Binder mutations against a tick BLOC-1 subunit

The target was subunit 7 of biogenesis of lysosome-related organelles complex 1 (BLOC-1), from the hard ticks, Ixodidae. The site was a long helical surface mixing hydrophobic and charged side chains, and the binder was a 78-residue protein with two helices. All structures here were modelled, and every effect on binding is a prediction drawn from them, not a measurement.

Target sequence: MAACSIMDDSENATSIDDRSEAYSEASARDCITEGIIGLLLPTVEQIDERVKSTRISQLELRQHIDTLAEDLRVLSENQQIPYDLDSYVKKLVNAKRRVVLVNSILQNTQERLNRINQSITRENERRTALLEPQGSVPGEG

Starting binder: DDDDDRRRRKRRVLSSMGNVESALQKYLKDLDDLISAIADFLDDDDRRRLRRRRRRFIRRLLSKFAEDLSIIASIISS

The predicted pose of the binder on its target:
Amino acid sequence: MAACSIMDDSENATSIDDRSEAYSEASARDCITEGIIGLLLPTVEQIDERVKSTRISQLELRQHIDTLAEDLRVLSENQQIPYDLDSYVKKLVNAKRRVVLVNSILQNTQERLNRINQSITRENERRTALLEPQGSVPGEG
Amino acid sequence: DDDDDRRRRKRRVLSSMGNVESALQKYLKDLDDLISAIADFLDDDDRRRLRRRRRRFIRRLLSKFAEDLSIIASIISS
Repeated sequence: MAACSIMDDSENATSIDDRSEAYSEASARDCITEGIIGLLLPTVEQIDERVKSTRISQLELRQHIDTLAEDLRVLSENQQIPYDLDSYVKKLVNAKRRVVLVNSILQNTQERLNRINQSITRENERRTALLEPQGSVPGEG
Repeated sequence: DDDDDRRRRKRRVLSSMGNVESALQKYLKDLDDLISAIADFLDDDDRRRLRRRRRRFIRRLLSKFAEDLSIIASIISS
């Protein structure tokens, strides 16, 4: 019953309906595109943050390894290396092999995320520039 | 005196080993979290291909660490 009331006014909007539909389709496509960019950009930024955190963890691990190597050199001057150290070193070598399997994924992820982030940012700026210069400035001043 | 210095160096080595193990566990966890985020980002086709490429990135990072770990293993073994 509410639908009948709304239909009474449609006659005046025939010409406006055609332009409104064209604008609505372009606006809807731009909204969908902006929505996709909005979802992709935060996700890419989140992955980039995790890559950054992983690089920091790797650096900290290397610093601790350097400290261990120095402490071992000082200890080995007396030719007394702790017996249980060999088991720990084997664990480190095995972990190294496991992480080597995923090493290229991280490097390619960072390169691709940088490219994707640049492409999304450039496309977003191009779309914003096309939409904004027309919309507001001289008519309102 | 010499025995005390030796015990201090041994304790320092054991402490440094603990620090390395903790840092390794944190690094491996960060890698797992990253791989999961990458997998969630991509569709099925791109996800599989991207996982292989992300594995290469991790390998390259650890390739540098692999040299360091091998040097440490040599020091410990000699």

Initially, the binder's first helix ran along the target from L75 to I47, and binder F41, in the connecting loop, rested on target L40, T43 and I47.

1. The first mutant, R55E+L69R, changed two positions in the binder's second helix, neither in steady contact with the target. Predicted affinity was about the same. The pose shifted, but neither new side chain found a partner, which probably explained the tolerance for new charges. The starting design was retained.

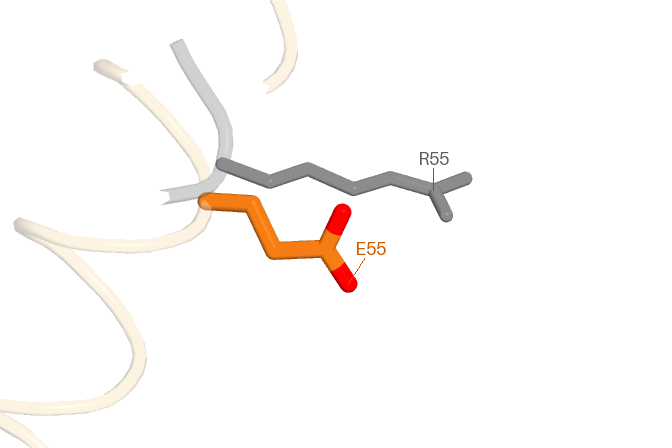
R55E, with no target residue near enough to draw and the old binder overlaid on the new pose; close-ups show old side chains in gray, new ones in orange and target residues in blue. Only one of the repeated predictions is pictured each time, with dashes for its possible hydrogen bonds; only those that persist from model to model count as bonds in the text.

2. D33Y+F57S replaced an aspartate lying against target R50 and a phenylalanine grazing target V102. The model found this mutant about as likely to bind, and it was set aside. Y33 still lay against target R50, S57 had no lasting contact, and binder L34 left target L106 as the pose moved. Neither original side chain seemed essential.

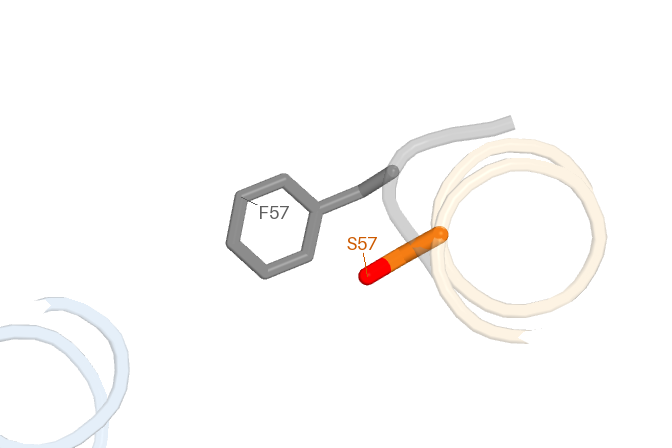
F57S, with the old binder overlaid and no target residue close enough to show.

3. In R56Q+L61S, both original residues lacked a stable contact with the target. The pair was expected to leave affinity essentially unchanged and was not kept. The binder moved, yet Q56 and S61 also stayed unengaged, so there was apparently little to gain or lose.

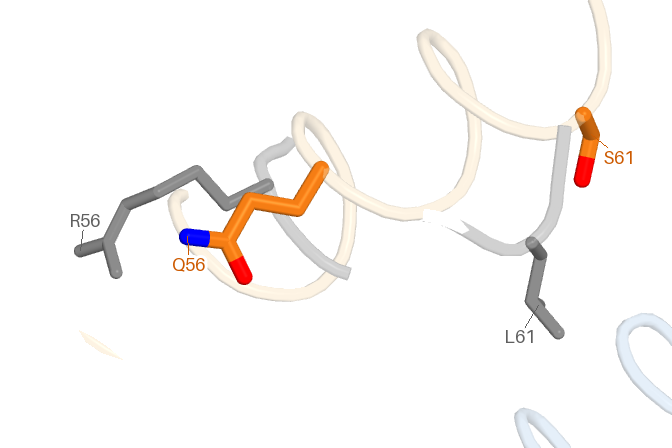
R56Q and L61S, with the old binder overlaid and no target residue within drawing range.

4. I76L altered a residue near the binder's C-terminus that only brushed target L72. The predicted stability of the complex hardly changed. In a shifted pose, L76 brushed target L75 instead, probably trading one marginal hydrophobic contact for another. The starting design remained the best design so far.

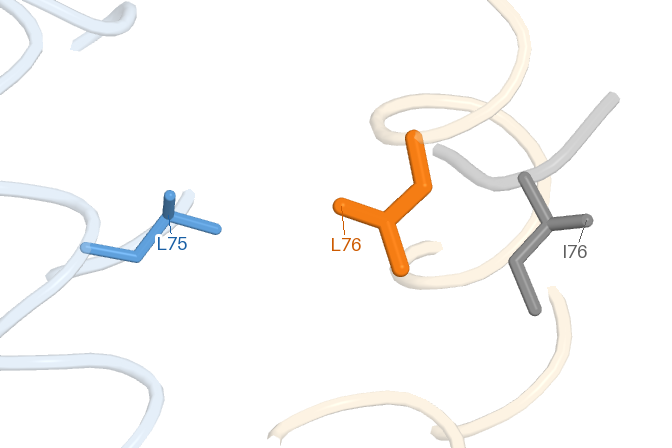
I76L beside target L75, with the old binder overlaid on the new pose.

5. L34A+I75L changed a leucine packed against target R50, V51 and L106 and an isoleucine just reaching target I81. Binding was predicted to stay level, and neither mutation was adopted. The pose changed, with A34 keeping only target R50 and L75 settling against target Y88. A loss at one end may have offset a gain at the other.

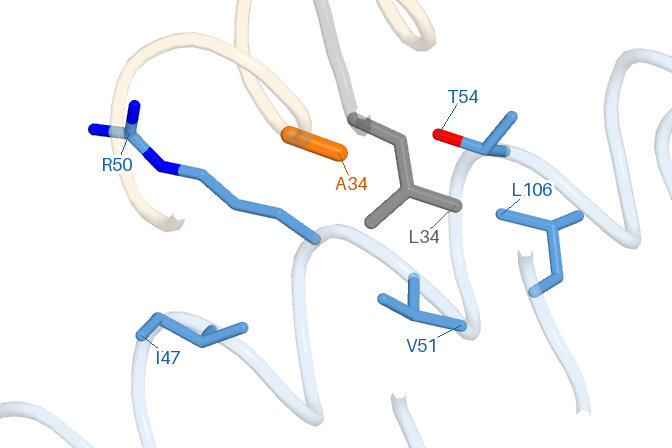
L34A among target I47, R50, V51, T54 and L106.

6. F57Y added a hydroxyl to the ring that grazed target V102. This mutant was expected to enhance affinity and became the best design so far. Y57 packed against target V102 and hydrogen-bonded to the backbone of target R98. In the altered pose, binder L61 also reached target V99, and binder K64 met target R98. Tyrosine plausibly suited this spot by combining a broad packing face with a polar tip, helping to seat the second helix.

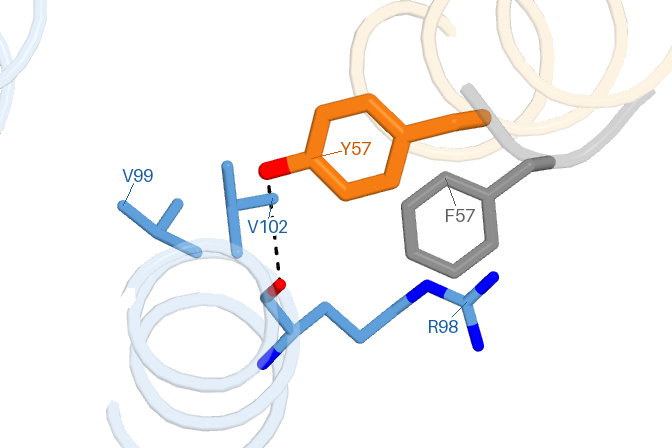
F57Y with target R98, V99 and V102, the old binder overlaid on the new pose.

7. Y57L+F65Y replaced that tyrosine, with its contacts to target R98 and V102, and a phenylalanine nestled against target I65, L92 and A95. Together they were predicted to destabilize the complex, so the F57Y design stood. The pose shifted, L57 had no persistent contact, and Y65 lay against target R98, away from the hydrophobic patch. Either the lost ring at 57 or the added hydroxyl at 65 could have been responsible.

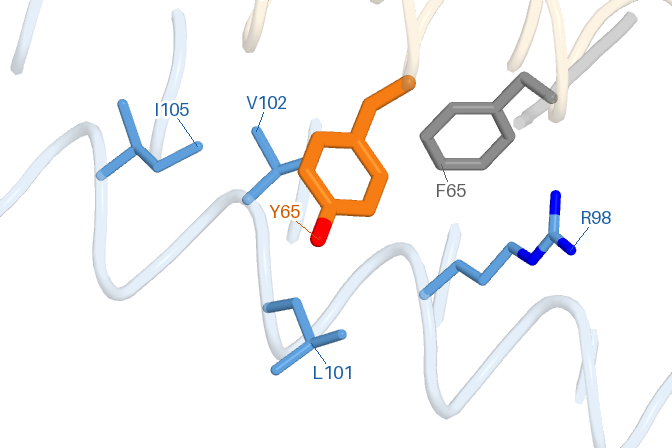
F65Y with target R98, L101, V102 and I105, the old binder overlaid on the new pose.

8. R6E reversed the charge of a residue near the binder's N-terminus that leaned on target Q79. The model saw no real difference in binding, and the mutation was dropped. The shorter E6 only skimmed target Q79, suggesting that this peripheral contact contributed little.

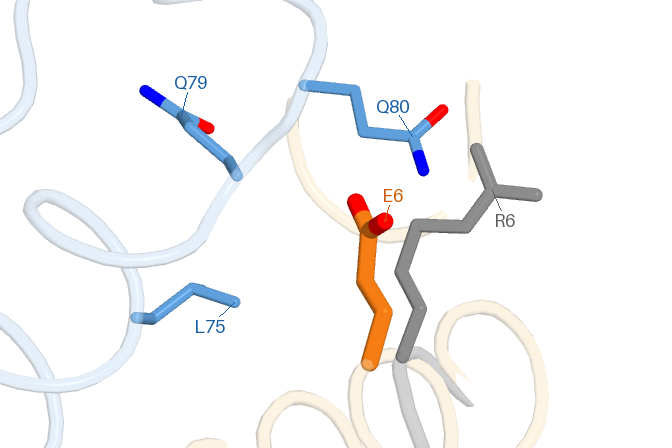
R6E near target L75, Q79 and Q80.

9. D68N neutralized an aspartate resting against target K91. Expected affinity stayed much the same. N68 packed against target Y88 and L92 and hydrogen-bonded to the Y88 backbone, while binder K10 lost target L75. The new contacts may simply have compensated for those given up, and the F57Y design stayed in place.

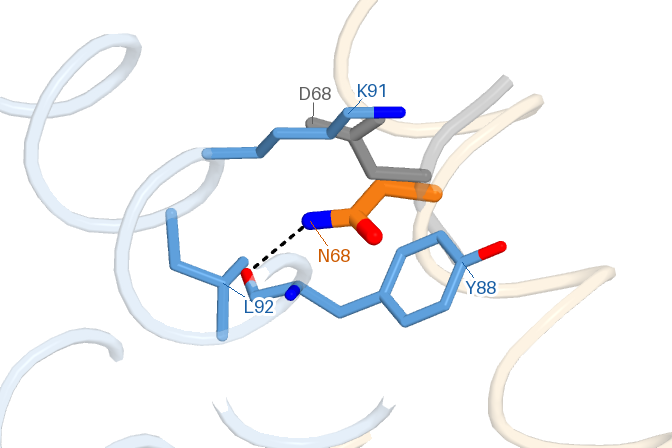
D68N with target Y88, K91 and L92.

10. K26N replaced a lysine that lay on target S57 and formed a salt bridge with target E60. By the model, the mutant was neither more nor less likely to bind, and it went no further. N26 lost the bridge and scarcely reached target S57. The ion pair was perhaps worth little because water competed for both charges.

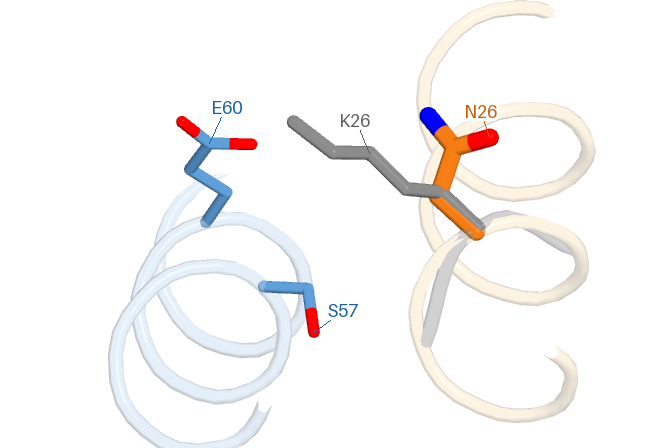
K26N opposite target S57 and E60.

11. R53Y+D68N combined a change at an arginine with no steady target contact and the earlier change at the aspartate beside target K91. The pair was predicted to boost binding and was carried forward with F57Y as the best design so far. Y53 packed against target V99, L101 and V102 and hydrogen-bonded to the V99 backbone, while N68 rested on target Y88. Binder D43 and D46 gained salt bridges to target R112, although binder Y57 lost target V102. Since D68N alone had made little difference, the likelier source of the gain was the new ring covering hydrophobic surface, though R53Y was never tested singly.

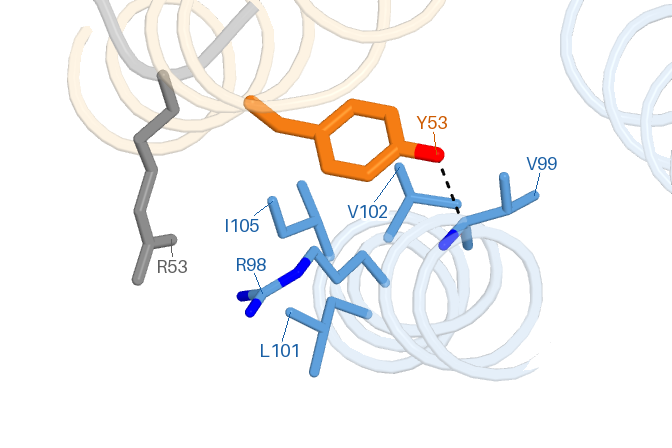
R53Y with target R98, V99, L101, V102 and I105, the old binder overlaid on the new pose.

12. F65D put a carboxylate in place of the ring now packed against target L68 and Y88. It was expected to reduce affinity sharply and was rejected. D65 made only glancing contact with target A95, and binder Y53 and I58 both lost target V99. Swapping a large nonpolar group for a small charged one probably left a gap and loosened the second helix.

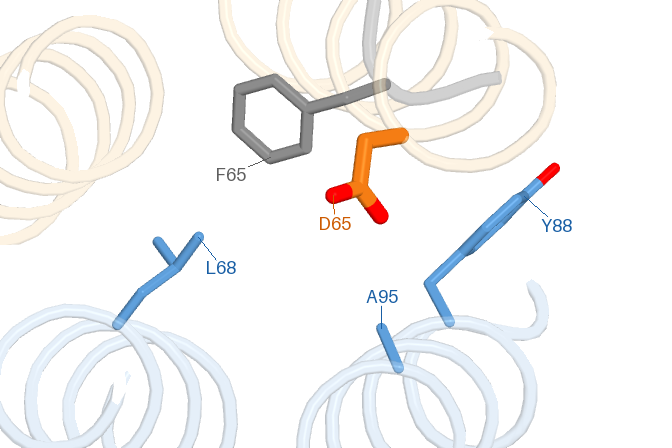
F65D with target L68, Y88 and A95.

13. V20I added one carbon to a valine seated against target H64, I65 and L68. The mutant was less likely to bind, by the model, so valine stayed. I20 touched the same three residues, but binder V13 lost target L75 and binder A23 lost target H64. The extra bulk may have pushed its neighbours off a closely fitted surface.

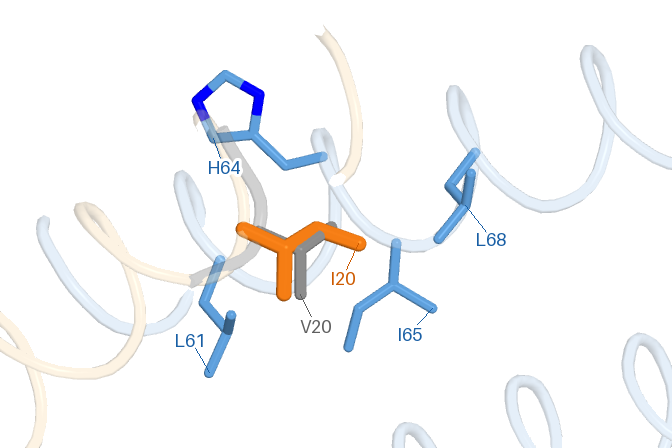
V20I against target L61, H64, I65 and L68.

14. I38E changed an isoleucine that by now only lightly touched target I47 and T109. The complex was predicted to be destabilized, and the mutation was discarded. E38 just brushed target T43, and binder I58 lost target V99. These small contact changes did not clearly explain the result, though a charge near hydrophobic surface may have been unfavorable.

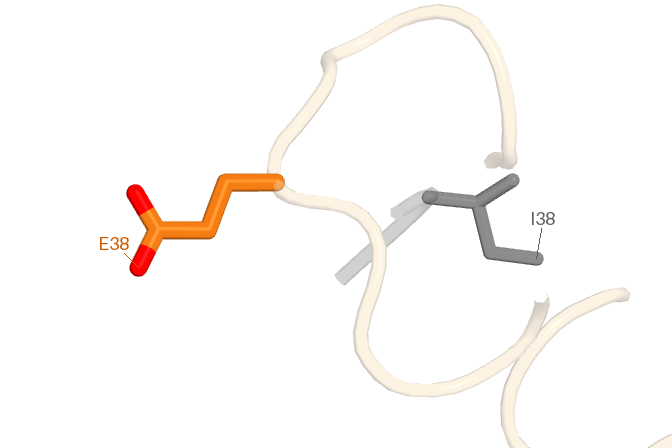
I38E, with the old binder overlaid and no target residue near enough to appear.

15. R49Q+L50E replaced two residues that both packed against target I105. Predicted binding was greatly diminished, and the pair was not retained. Q49 had no steady partner, E50 barely reached target N108 and R112, and both salt bridges to R112 disappeared. Uncovering target I105 and introducing a charge nearby probably hurt, but the two mutations' shares could not be separated.

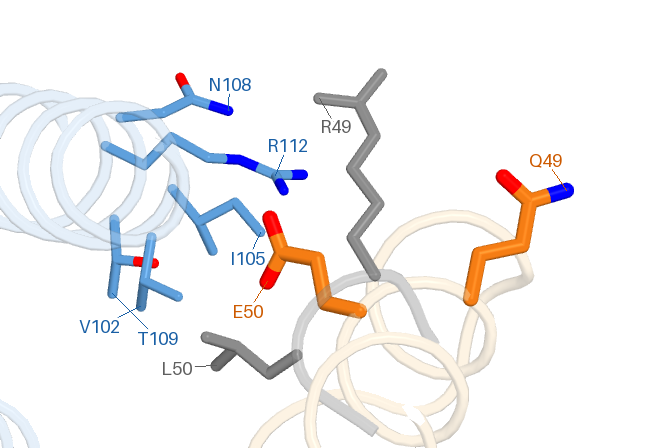
R49Q and L50E with target V102, I105, N108, T109 and R112.

16. L31Y enlarged a leucine that was making slight contact with target T54. A reduction in affinity was expected, so leucine was kept. Y31 reached target V102, but binder Y53 lost target V99 and L101, and binder R49 lost target I105. The new ring seemed to compete for surface that the second helix already used.

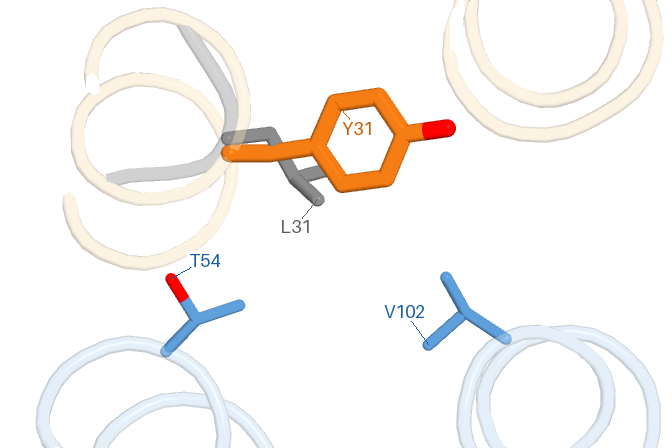
L31Y with target T54 and V102.

17. D30S+L50A shortened an aspartate that touched target S53 and hydrogen-bonded to target T54 and S57, along with the leucine on target I105. This mutant was predicted to diminish binding and was also set aside. S30 made hydrogen bonds with target T54 but lost S53 and S57, A50 had no stable contact, and binder F41 left target V44 and I116. Lost packing at position 50 would fit this and R49Q+L50E, although neither mutant isolated it.

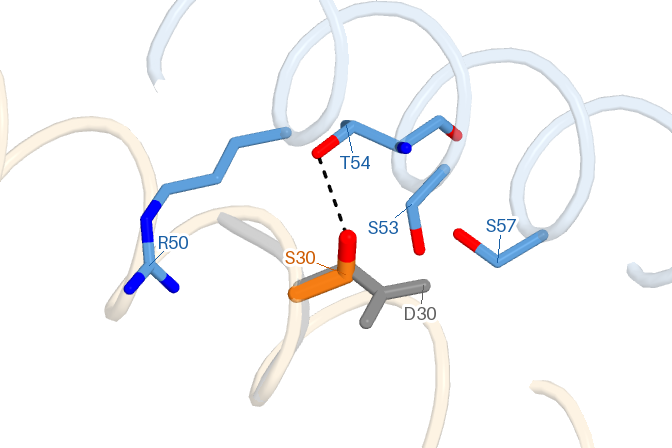
D30S with target R50, S53, T54 and S57.

18. L34E introduced a charge where leucine lay against target R50 and V51. The model predicted a less stable complex, and the mutation was rejected. E34 kept target V51 and hydrogen-bonded to target T54, but formed no salt bridge with R50, and binder D43 lost its bridge to target R112. Alanine had been tolerated here alongside I75L in the starting design, so a partly buried charge was a likelier problem than the missing leucine.

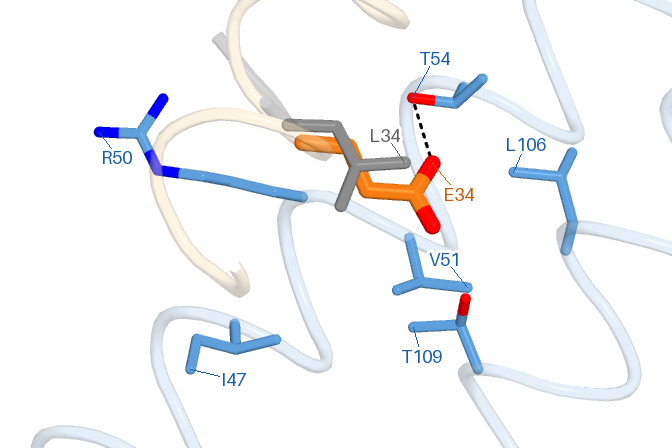
L34E among target I47, R50, V51, T54, L106 and T109.

The best design overall carried R53Y+F57Y+D68N. It had a confidently modelled interface and was predicted to bind far better than the starting design.

Final binder: DDDDDRRRRKRRVLSSMGNVESALQKYLKDLDDLISAIADFLDDDDRRRLRRYRRRYIRRLLSKFAENLSIIASIISS

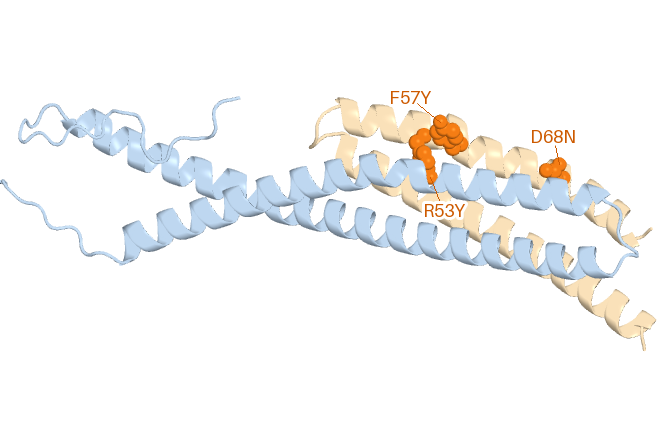
The final complex, with the target in pale blue, the binder in pale orange and the side chains changed from the start as orange spheres.

The predictions favored a binder that engaged this target with both helices. The first supplied V13, V20, L24, Y27 and L34 along the target stripe from L75 to V51, followed by F41 in the loop. Position 20 preferred valine to isoleucine, and position 31 preferred leucine to tyrosine. On the second helix, the favored side chains were tyrosines at 53 and 57 against target R98 to V102, phenylalanine at 65 against target L68 and Y88, and probably leucine at 50 on target I105. Binder D43 and D46 paired with target R112, whereas the salt bridge from binder K26 appeared dispensable. The main things to avoid were acidic side chains at binder positions 34, 38, 65 and probably 50, and extra bulk where the helices already fitted closely.